# Nanobody design against a DUF5318 domain-containing protein

The target is a DUF5318 domain-containing protein from Corynebacterium.

Target sequence: MAYKHVVSHAWERAQHLRQLRAGQLQREEVCDADFLLRAAAEHHGVAMQQDCPICGGPLTLTRWIYGDNLGRRSGSARSEQEIADLVAEGLEFTVHNVEVCRECRWNHLIRAATACAAC

Starting nanobody, numbered sequentially along the chain: QVQLVESGGGLVQAGGSLRLSCAASGSTSRIYSMGWYRQAPGKERELVAAIYRYSGALYYADSVKGRFTISRDNAKNTVYLQMNSLKPEDTAVYYCAARLNVASRPYWGQGTQVTVSS

Folding the sequences together gives this model.
């Protein structure tokens, strides 16, 4: 399994944190993790080495799959192994890496890529 | 891009009912979720109900469970909020929201006022 068309969102994340520190964004605008994102963090999340940039609490990574070929599985959180298994079935699809703080609901897309078998 | 237009708000007596509508237009085929938020004066905007496109899952805030029902018209890209047994504490501006993925910021409608008199 490999990833292609990788896009880092690190600059956007840094920009939002600068805007928050400058008072151009409010906490409630960035600490708005959706219900499904919070549930996925609890059940499918992987602890990150980084702490939450807002509250200092634990930061959790979740992986989300999207694709017309995924049917009802599109828009769901998956482990890296589950993604590898889907790729082994011959599927190719988008993966979003999303960080989330379960304590204050900070969340941000950090990476988007296409999961594929032979890149 | 996505545009959202709410309708159906108004003044209603406690115990009454209202039905809110939210019509989505634009790039609607990629909508991951639609939902209703509300904001009373001096309070934060809160999620009231949501419907998730791919799973069909529904979410309701505890304060509205059993009284409010979210539904979707698949043909029209329209979601509805049926609000029954309304209470004065339900008074707020109700906003429709749509997300294209789990971490995207929502597209918002302009809001519709719901006022529940005692």
């Amino acid at each position: 399994m490999a990833y292609k068309h990788v896009v880092s969102h690190a600059w956007e994340r840094a920009q939002h944190l600068r805007q928050l520190r400058a008072g151009q964004l409010q906490r409630e605008e960035v600490c708005d993790a959706d219900f499904l994102l919070r549930a996925a963090a609890e059940h499918h999340g992987v602890a990150m080495q980084q702490d939450c940039p807002i509250c200092g609490g634990p930061l959790t990574l979740t992986r989300w799959i999207y694709g017309d070929n995924l049917g009802r599985r599109s828009g769901s959180a998956r482990s890296e192994q589950e993604i590898a298994d889907l790729v082994a079935e011959g599927l190719e699809f988008t993966v979003h890496n999303v960080e989330v703080c379960r304590e204050c609901r900070w969340n941000h897309l950090i990476r988007a890529a296409t999961a594929c078998a032979a890149c | 891009q996505v545009q959202l237009v709410e309708s159906g708000g108004g003044l209603v007596q406690a115990g009454g009912s209202l039905r809110l509508s939210c019509a989505a237009s634009g790039s609607t085929s990629r909508i991951y979720s639609m939902g209703w938020y509300r904001q009373a004066p001096g309070k934060e905007r809160e999620l009231v109900a949501a419907i998730y496109r791919y799973s069909g899952a529904l979410y309701y805030a505890d304060s509205v469970k059993g009284r409010f029902t979210i539904s979707r018209d698949n043909a029209k890209n329209t979601v509805y909020l049926q609000m029954n047994s309304l209470k004065p504490e339900d008074t707020a501006v109700y906003y429709c929201a749509a997300r294209l993925n789990v971490a995207s910021r929502p597209y918002w409608g302009q809001g519709t006022q719901v006022t529940v008199s005692s």

All structures and effects on binding described here come from a prediction model's assessment of the interface, and none is measured.

## The CDR1 and CDR2 surface

The first mutant is Y32H/Y54Q, made with the starting nanobody as its parent. Binder Tyr32, in CDR1, rests against target Tyr66 and Gly75, while binder Tyr54, in CDR2, lies on target Ser74. Computed binding goes down sharply, and the mutant cannot be placed reliably on the target. Both replacements are smaller and more polar than tyrosine, so lost packing surface is a plausible cause, although their effects cannot be separated.

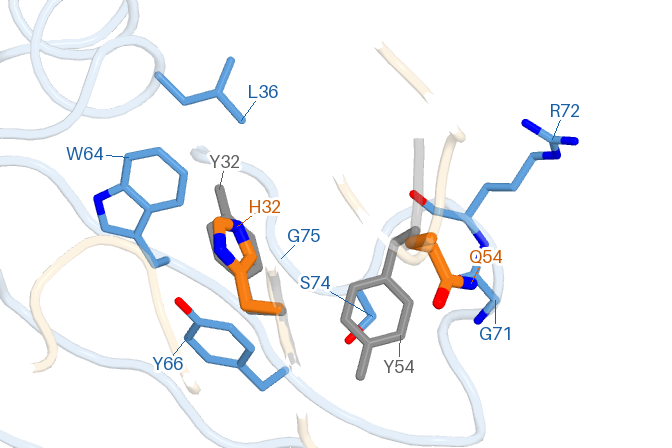
Y32H/Y54Q laid onto the parent's pose near target Tyr66, Ser74 and Gly75, with old side chains in gray, new ones in orange and target residues in blue. Only one of the repeated predictions is pictured each time, with dashes for its possible hydrogen bonds; only those that persist from model to model count as bonds in the text.

Y59F removes the hydroxyl from a CDR2 tyrosine that packs against target Phe35. The mutant comes out behind in the prediction. Its binding mode is uncertain, even though phenylalanine keeps the aromatic ring. The parent shows no hydrogen bond from this hydroxyl to the target, so the contacts do not explain the loss.

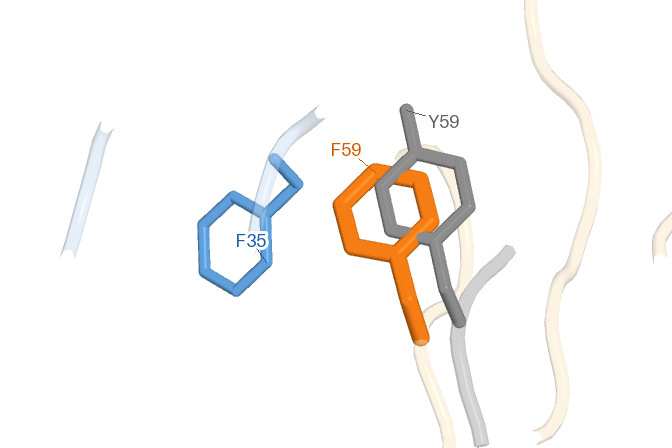
Y59F beside target Phe35.

Binder Tyr52, also in CDR2, donates or accepts a hydrogen bond at target Asp34 and packs against both that residue and target Leu36. With Y52M, the modelled interface deteriorates greatly. No dependable pose emerges. Methionine is hydrophobic enough to suit a leucine neighbor, but it offers neither a rigid ring nor a good partner for a carboxylate, and either shortcoming could matter.

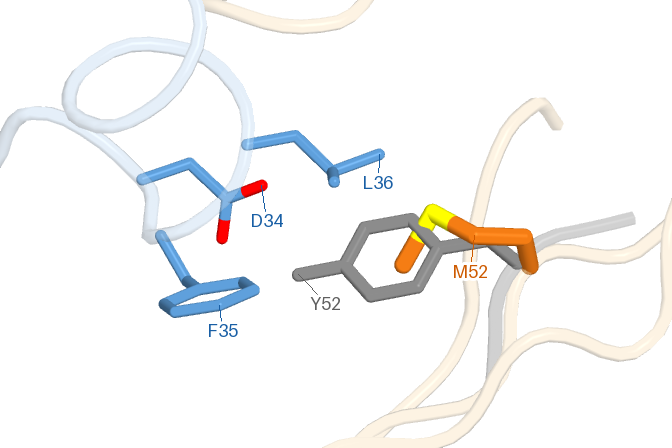
Y52M laid onto the parent's pose, with target Asp34, Phe35 and Leu36.

S55A alters a CDR2 serine whose backbone forms a hydrogen bond to target Arg72. The change is computed to be unfavorable, and the model no longer settles on a pose. Alanine has the same backbone groups, so any effect is probably indirect. A polar side chain may help this part of the loop hold its shape.

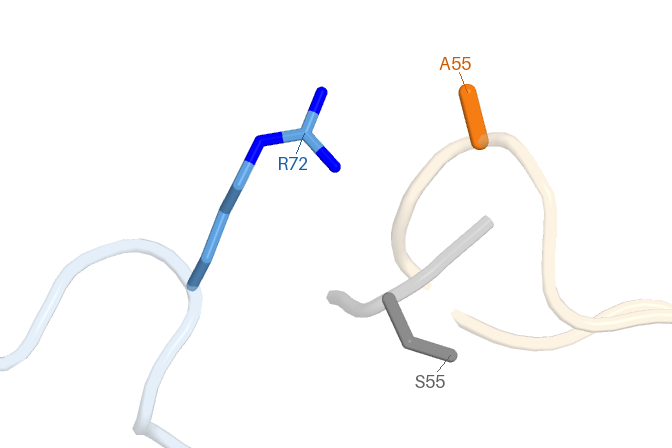
S55A laid onto the parent's pose beside target Arg72.

Y52N puts a short amide in place of the binder tyrosine that contacts target Asp34 and Leu36. The prediction places this mutant far behind the parent, again without a trustworthy pose. Asparagine can form hydrogen bonds, but it probably lacks the reach and surface to serve both target residues. Neither a hydrophobic chain nor a small polar group has reproduced what tyrosine does here.

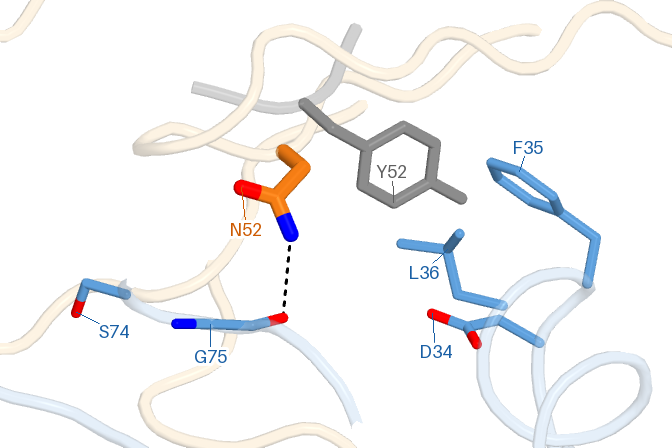
Y52N with target Asp34, Phe35, Leu36, Ser74 and Gly75.

## CDR3 and the region around target Tyr66

In CDR3, binder Asn101 packs against Tyr66 and His96, both on strands of the target. N101T raises computed binding, and this mutant becomes the parent. Threonine touches the same residues, so the gain does not come from a new partner. Its methyl group may fit the rings better, or its branching at the beta carbon may steady the loop.

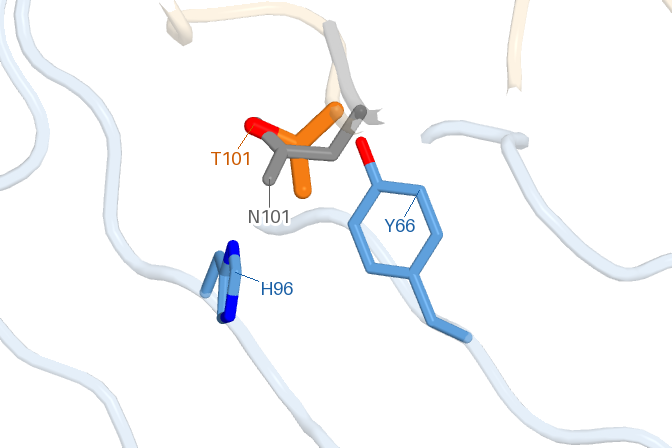
N101T against target Tyr66 and His96.

L100Q changes the neighboring binder leucine, which has no consistent contact with the target. Computed binding stays essentially level, and the parent keeps Leu100. Glutamine makes no lasting contact either, which probably explains why exchanging a hydrophobic side chain for a polar one matters so little.

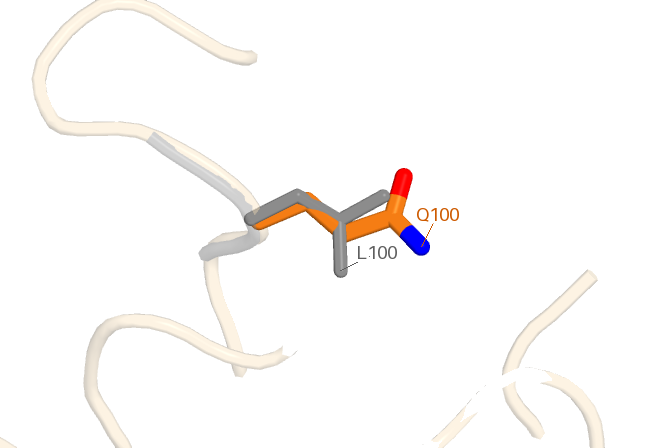
L100Q, with no target residue near enough to be drawn.

Y32F takes the hydroxyl off the CDR1 tyrosine that lies against target Tyr66 and Gly75. The modelled interface improves markedly, and Phe32 joins Thr101 in the parent. The new ring still packs on target Gly75 but no longer on Tyr66, so added contacts do not account for the result. One possibility is that the hydroxyl sits poorly here, since burying a polar group without a partner carries a cost.

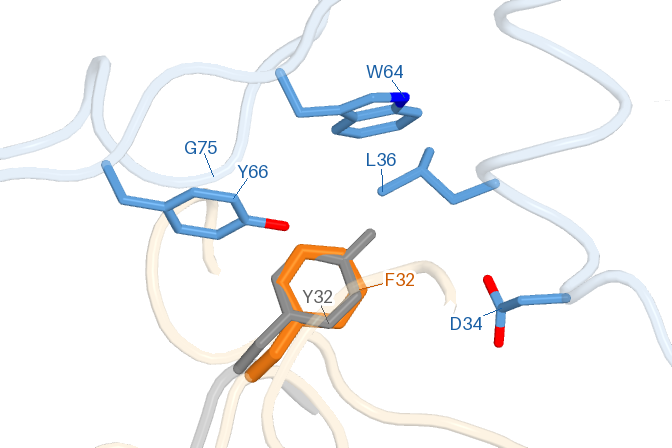
Y32F among target Asp34, Leu36, Trp64, Tyr66 and Gly75.

T101N restores the original asparagine, now alongside Phe32, where the parent's threonine contacts target Tyr66 and His96. Computed binding falls steeply, so Thr101 stays. The pose shifts, and asparagine touches target Tyr66 but loses His96. Threonine is thus preferred with either aromatic residue at binder position 32, perhaps because it helps seat CDR3 against the target's strands.

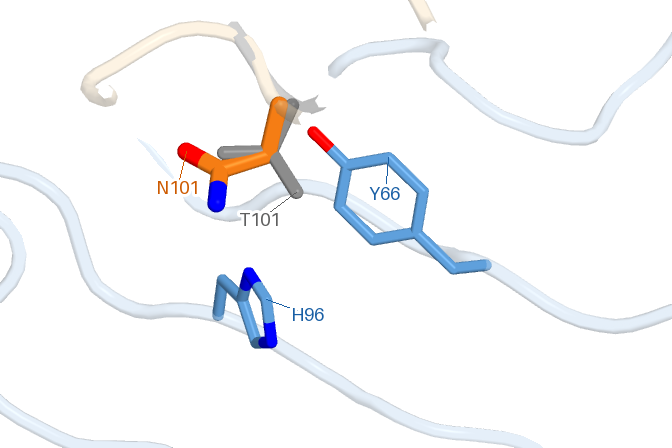
T101N near target Tyr66 and His96.

## The far side of CDR2 and the CDR3 contact with target Val98

S55N/Y59H combines changes in CDR2. In the current parent, binder Ser55 has no steady hold on the target, while Tyr59 still packs against target Phe35. The mutant comes out ahead in the prediction, and both changes are carried forward.

Binder Asn55 forms a backbone-to-backbone hydrogen bond with target Arg72, and His59 maintains the contact with target Phe35. Elsewhere, binder Phe32 gains packing against target Leu36 and Trp64. Asparagine may favor a suitable turn, while histidine, like tyrosine and unlike phenylalanine, combines a ring with a polar group. Neither change can be credited alone.

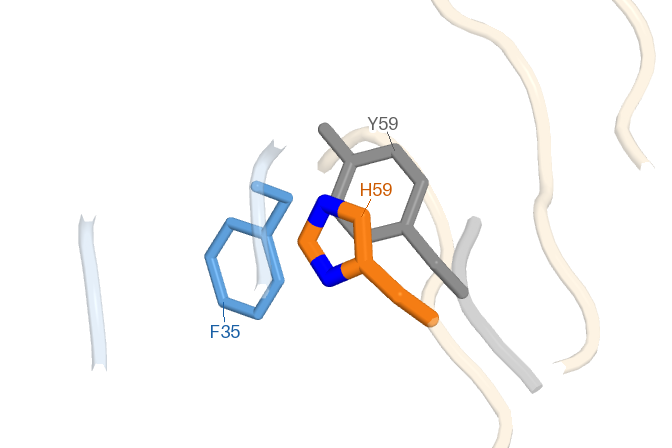
The Y59H change beside target Phe35.

A103L enlarges a CDR3 alanine that packs against target Val98. The larger residue is computed to be unfavorable and is not kept. The nanobody adopts a different pose, in which Leu103 has no stable contact with the target. Although leucine is chemically a good match for valine, the original arrangement probably leaves room only for a small side chain.

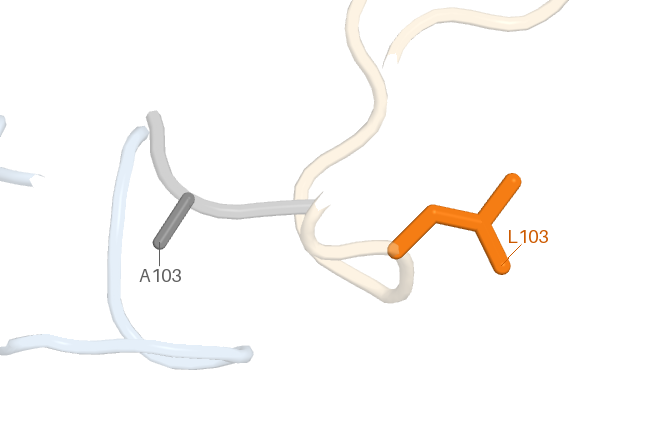
A103L with the parent laid onto the mutant's pose and no target residue close enough to be drawn.

## Target Asp34 and the loop around Arg72

Y52H substitutes a smaller polar ring for the binder tyrosine that hydrogen-bonds to target Asp34 and packs on Asp34 and Leu36. Computed binding drops a long way. Histidine still touches target Leu36, but its hydrogen bond goes to the backbone of target Gly75, and the Asp34 contact disappears. Binder Phe32 also loses its packing on target Leu36. A hydrogen bond to a different partner appears to be a poor substitute for the one to the aspartate.

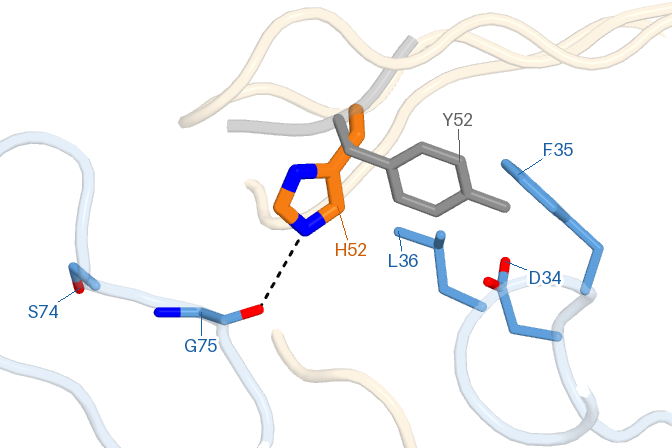
Y52H with target Asp34, Leu36 and Gly75.

Binder Ser33, in CDR1, only grazes target Asp34. When S33F is introduced, the modelled interface becomes much poorer. Phenylalanine makes no more than a glancing contact itself, and the salt bridge between binder Arg99 and target Asp34 is lost. The bulky ring probably disturbs that charged pair. A residue that contributes little directly can still need to be small.

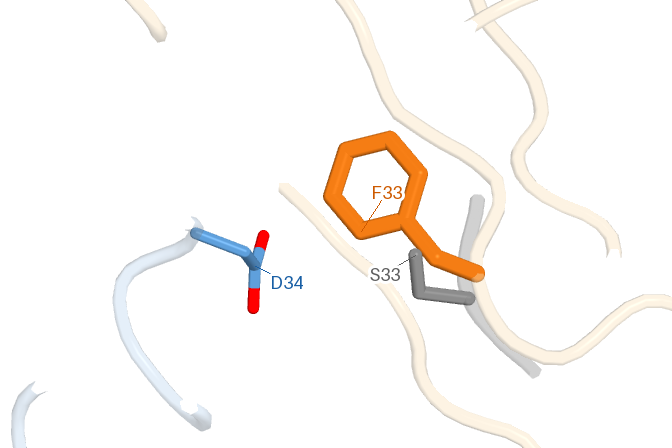
S33F next to target Asp34.

Y54L replaces the CDR2 tyrosine that, in this parent, lies against Arg73 and Ser76 in a target loop. The prediction puts the mutant behind, and Tyr54 remains. Leucine packs against the same residues, so the identity of the partners does not explain the difference. A broad, flat ring may cover this polar loop better than a branched aliphatic chain.

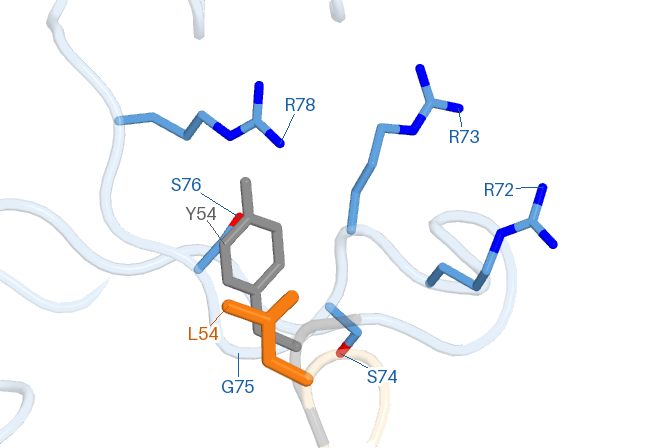
Y54L along the target loop containing Arg72, Arg73, Ser74 and Ser76.

N55T/A57I places beta-branched residues in CDR2. Binder Asn55 makes the backbone hydrogen bond with target Arg72, whereas Ala57 has no regular target contact. Computed binding is about unchanged, and the parent is retained. Thr55 only brushes target Arg72, and Ile57 only just reaches target Leu36. The changes may each matter little, or a small loss may offset a small gain. In this combination, at least, the backbone hydrogen bond is dispensable.

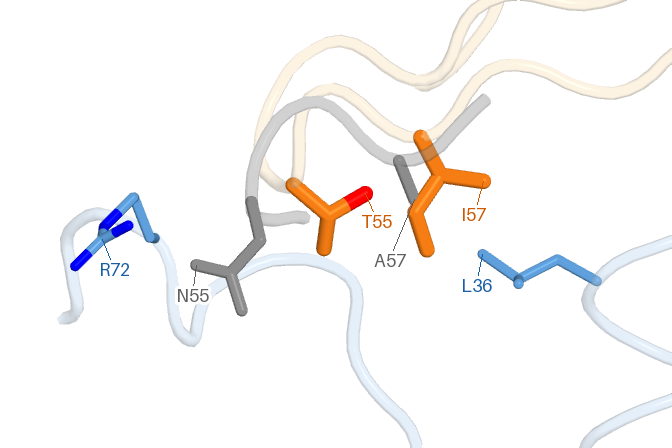
N55T/A57I near target Arg72 and Leu36.

R99N removes a positive charge from CDR3. Binder Arg99 forms salt bridges with target Asp32 and Asp34, hydrogen-bonds to the backbone of Asp32 and packs against Asp34. The change is computed to be strongly unfavorable, leaving no well-defined pose. Short, neutral asparagine is unlikely to span the aspartates and cannot balance their charge. The result agrees with S33F, in which a large predicted loss accompanies a broken Arg99 salt bridge.

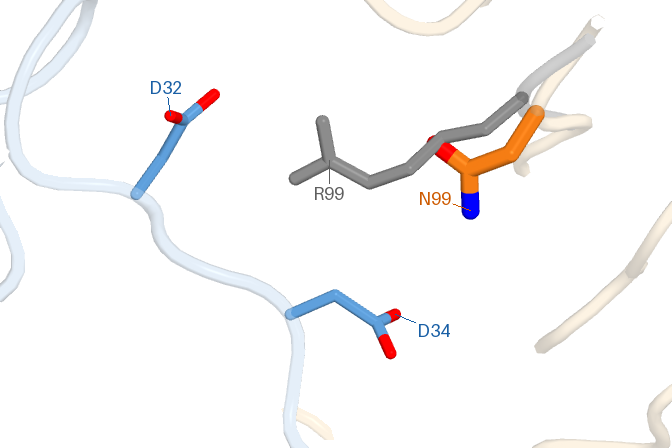
R99N laid onto the parent's pose, facing target Asp32 and Asp34.

F32Y/N55S returns both positions to their starting residues. In the parent, binder Phe32 packs against target Leu36, Trp64 and Gly75, and Asn55 pairs its backbone with that of target Arg72. This mutant comes out far behind in the prediction.

Of the ring's partners, Tyr32 keeps only target Gly75. Binder Ser55 makes just a marginal contact with target Arg72, although binder Tyr54 now packs against that arginine. The earlier result for Y32F alone suggests that the restored hydroxyl is a major cause, plausibly because it suits the hydrophobic surroundings poorly, but a contribution from position 55 cannot be excluded.

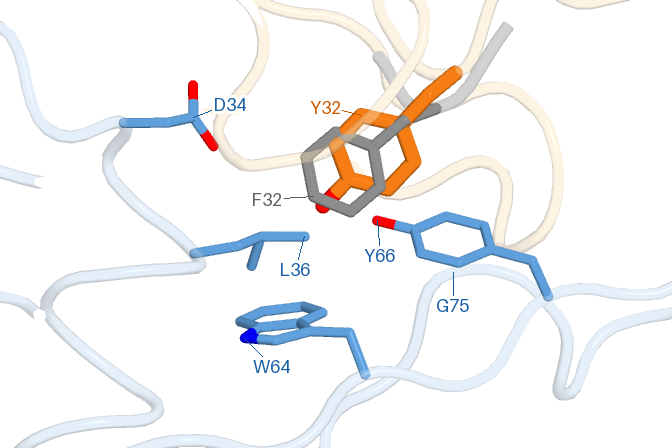
The F32Y change with target Leu36, Trp64, Tyr66 and Gly75.

Y52I puts a branched hydrophobic side chain where the binder's tyrosine engages target Asp34 and Leu36. Computed binding goes down substantially, and the parent keeps Tyr52. Isoleucine merely skims target Phe35 and Leu36 and has no way to hydrogen-bond to Asp34 through its side chain. Binder Phe32 also loses contact with target Trp64. Together, methionine, asparagine, histidine and isoleucine suggest that this position needs both the ring and the far-reaching hydroxyl of tyrosine.

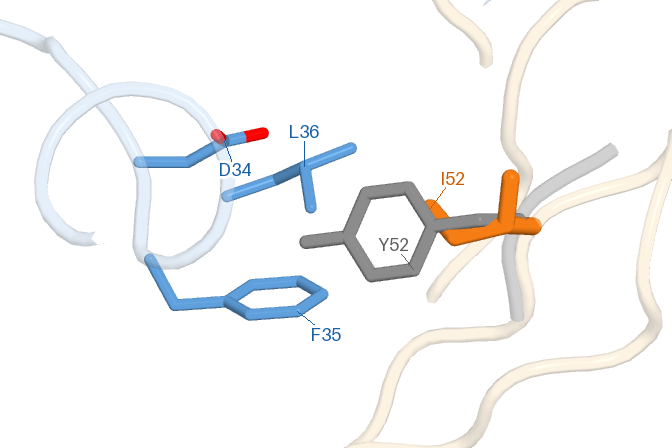
Y52I beside target Asp34, Phe35 and Leu36.

## The complete interface

The best design overall is Y32F/S55N/Y59H/N101T. Its computed binding is far above that of the starting nanobody, and its interface is predicted with confidence.

Final sequence: QVQLVESGGGLVQAGGSLRLSCAASGSTSRIFSMGWYRQAPGKERELVAAIYRYNGALHYADSVKGRFTISRDNAKNTVYLQMNSLKPEDTAVYYCAARLTVASRPYWGQGTQVTVSS

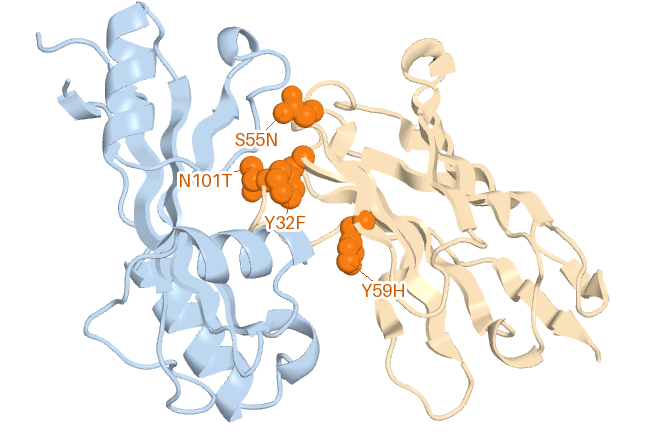
The whole final complex, with the target in pale blue, the binder in pale orange and the side chains that differ from the start as orange spheres.

## What this target wants from a binder

The predictions favor a binder that engages the acidic loop at target Asp32 and Asp34. Binder Arg99 supplies a long, positively charged side chain, and Tyr52 hydrogen-bonds to target Asp34 while covering Leu36. A small residue at binder position 33 appears to leave room for this arrangement.

Beside these polar contacts, the predictions favor close packing. Binder position 32 does best with phenylalanine, whose nonpolar ring meets target Leu36, Trp64 and Gly75. Threonine is preferred to asparagine at binder position 101, against target Tyr66 and His96, and alanine to leucine at 103, against target Val98. In CDR2, tyrosine is preferred to leucine at 54. Asn55 and His59 are favored as a pair, providing a backbone link to target Arg72 and a polar ring on target Phe35.

Other modelled contacts are untested by any change. Binder Val102 packs on target Leu37 and Trp64 and makes a backbone hydrogen bond to target Tyr66, and binder Arg53 rests on target Ser74. Binder Arg30 and Arg105 form salt bridges with target Asp68 and Glu29, respectively, while framework Glu44 lies close to the like charge of target Glu28.

On the binder, the predictions argue against replacing Tyr52 or Arg99, adding bulk at 33 or 103, placing a hydroxyl on the ring at 32, and using phenylalanine at 59. Position 100 tolerates either leucine or glutamine, with little predicted difference.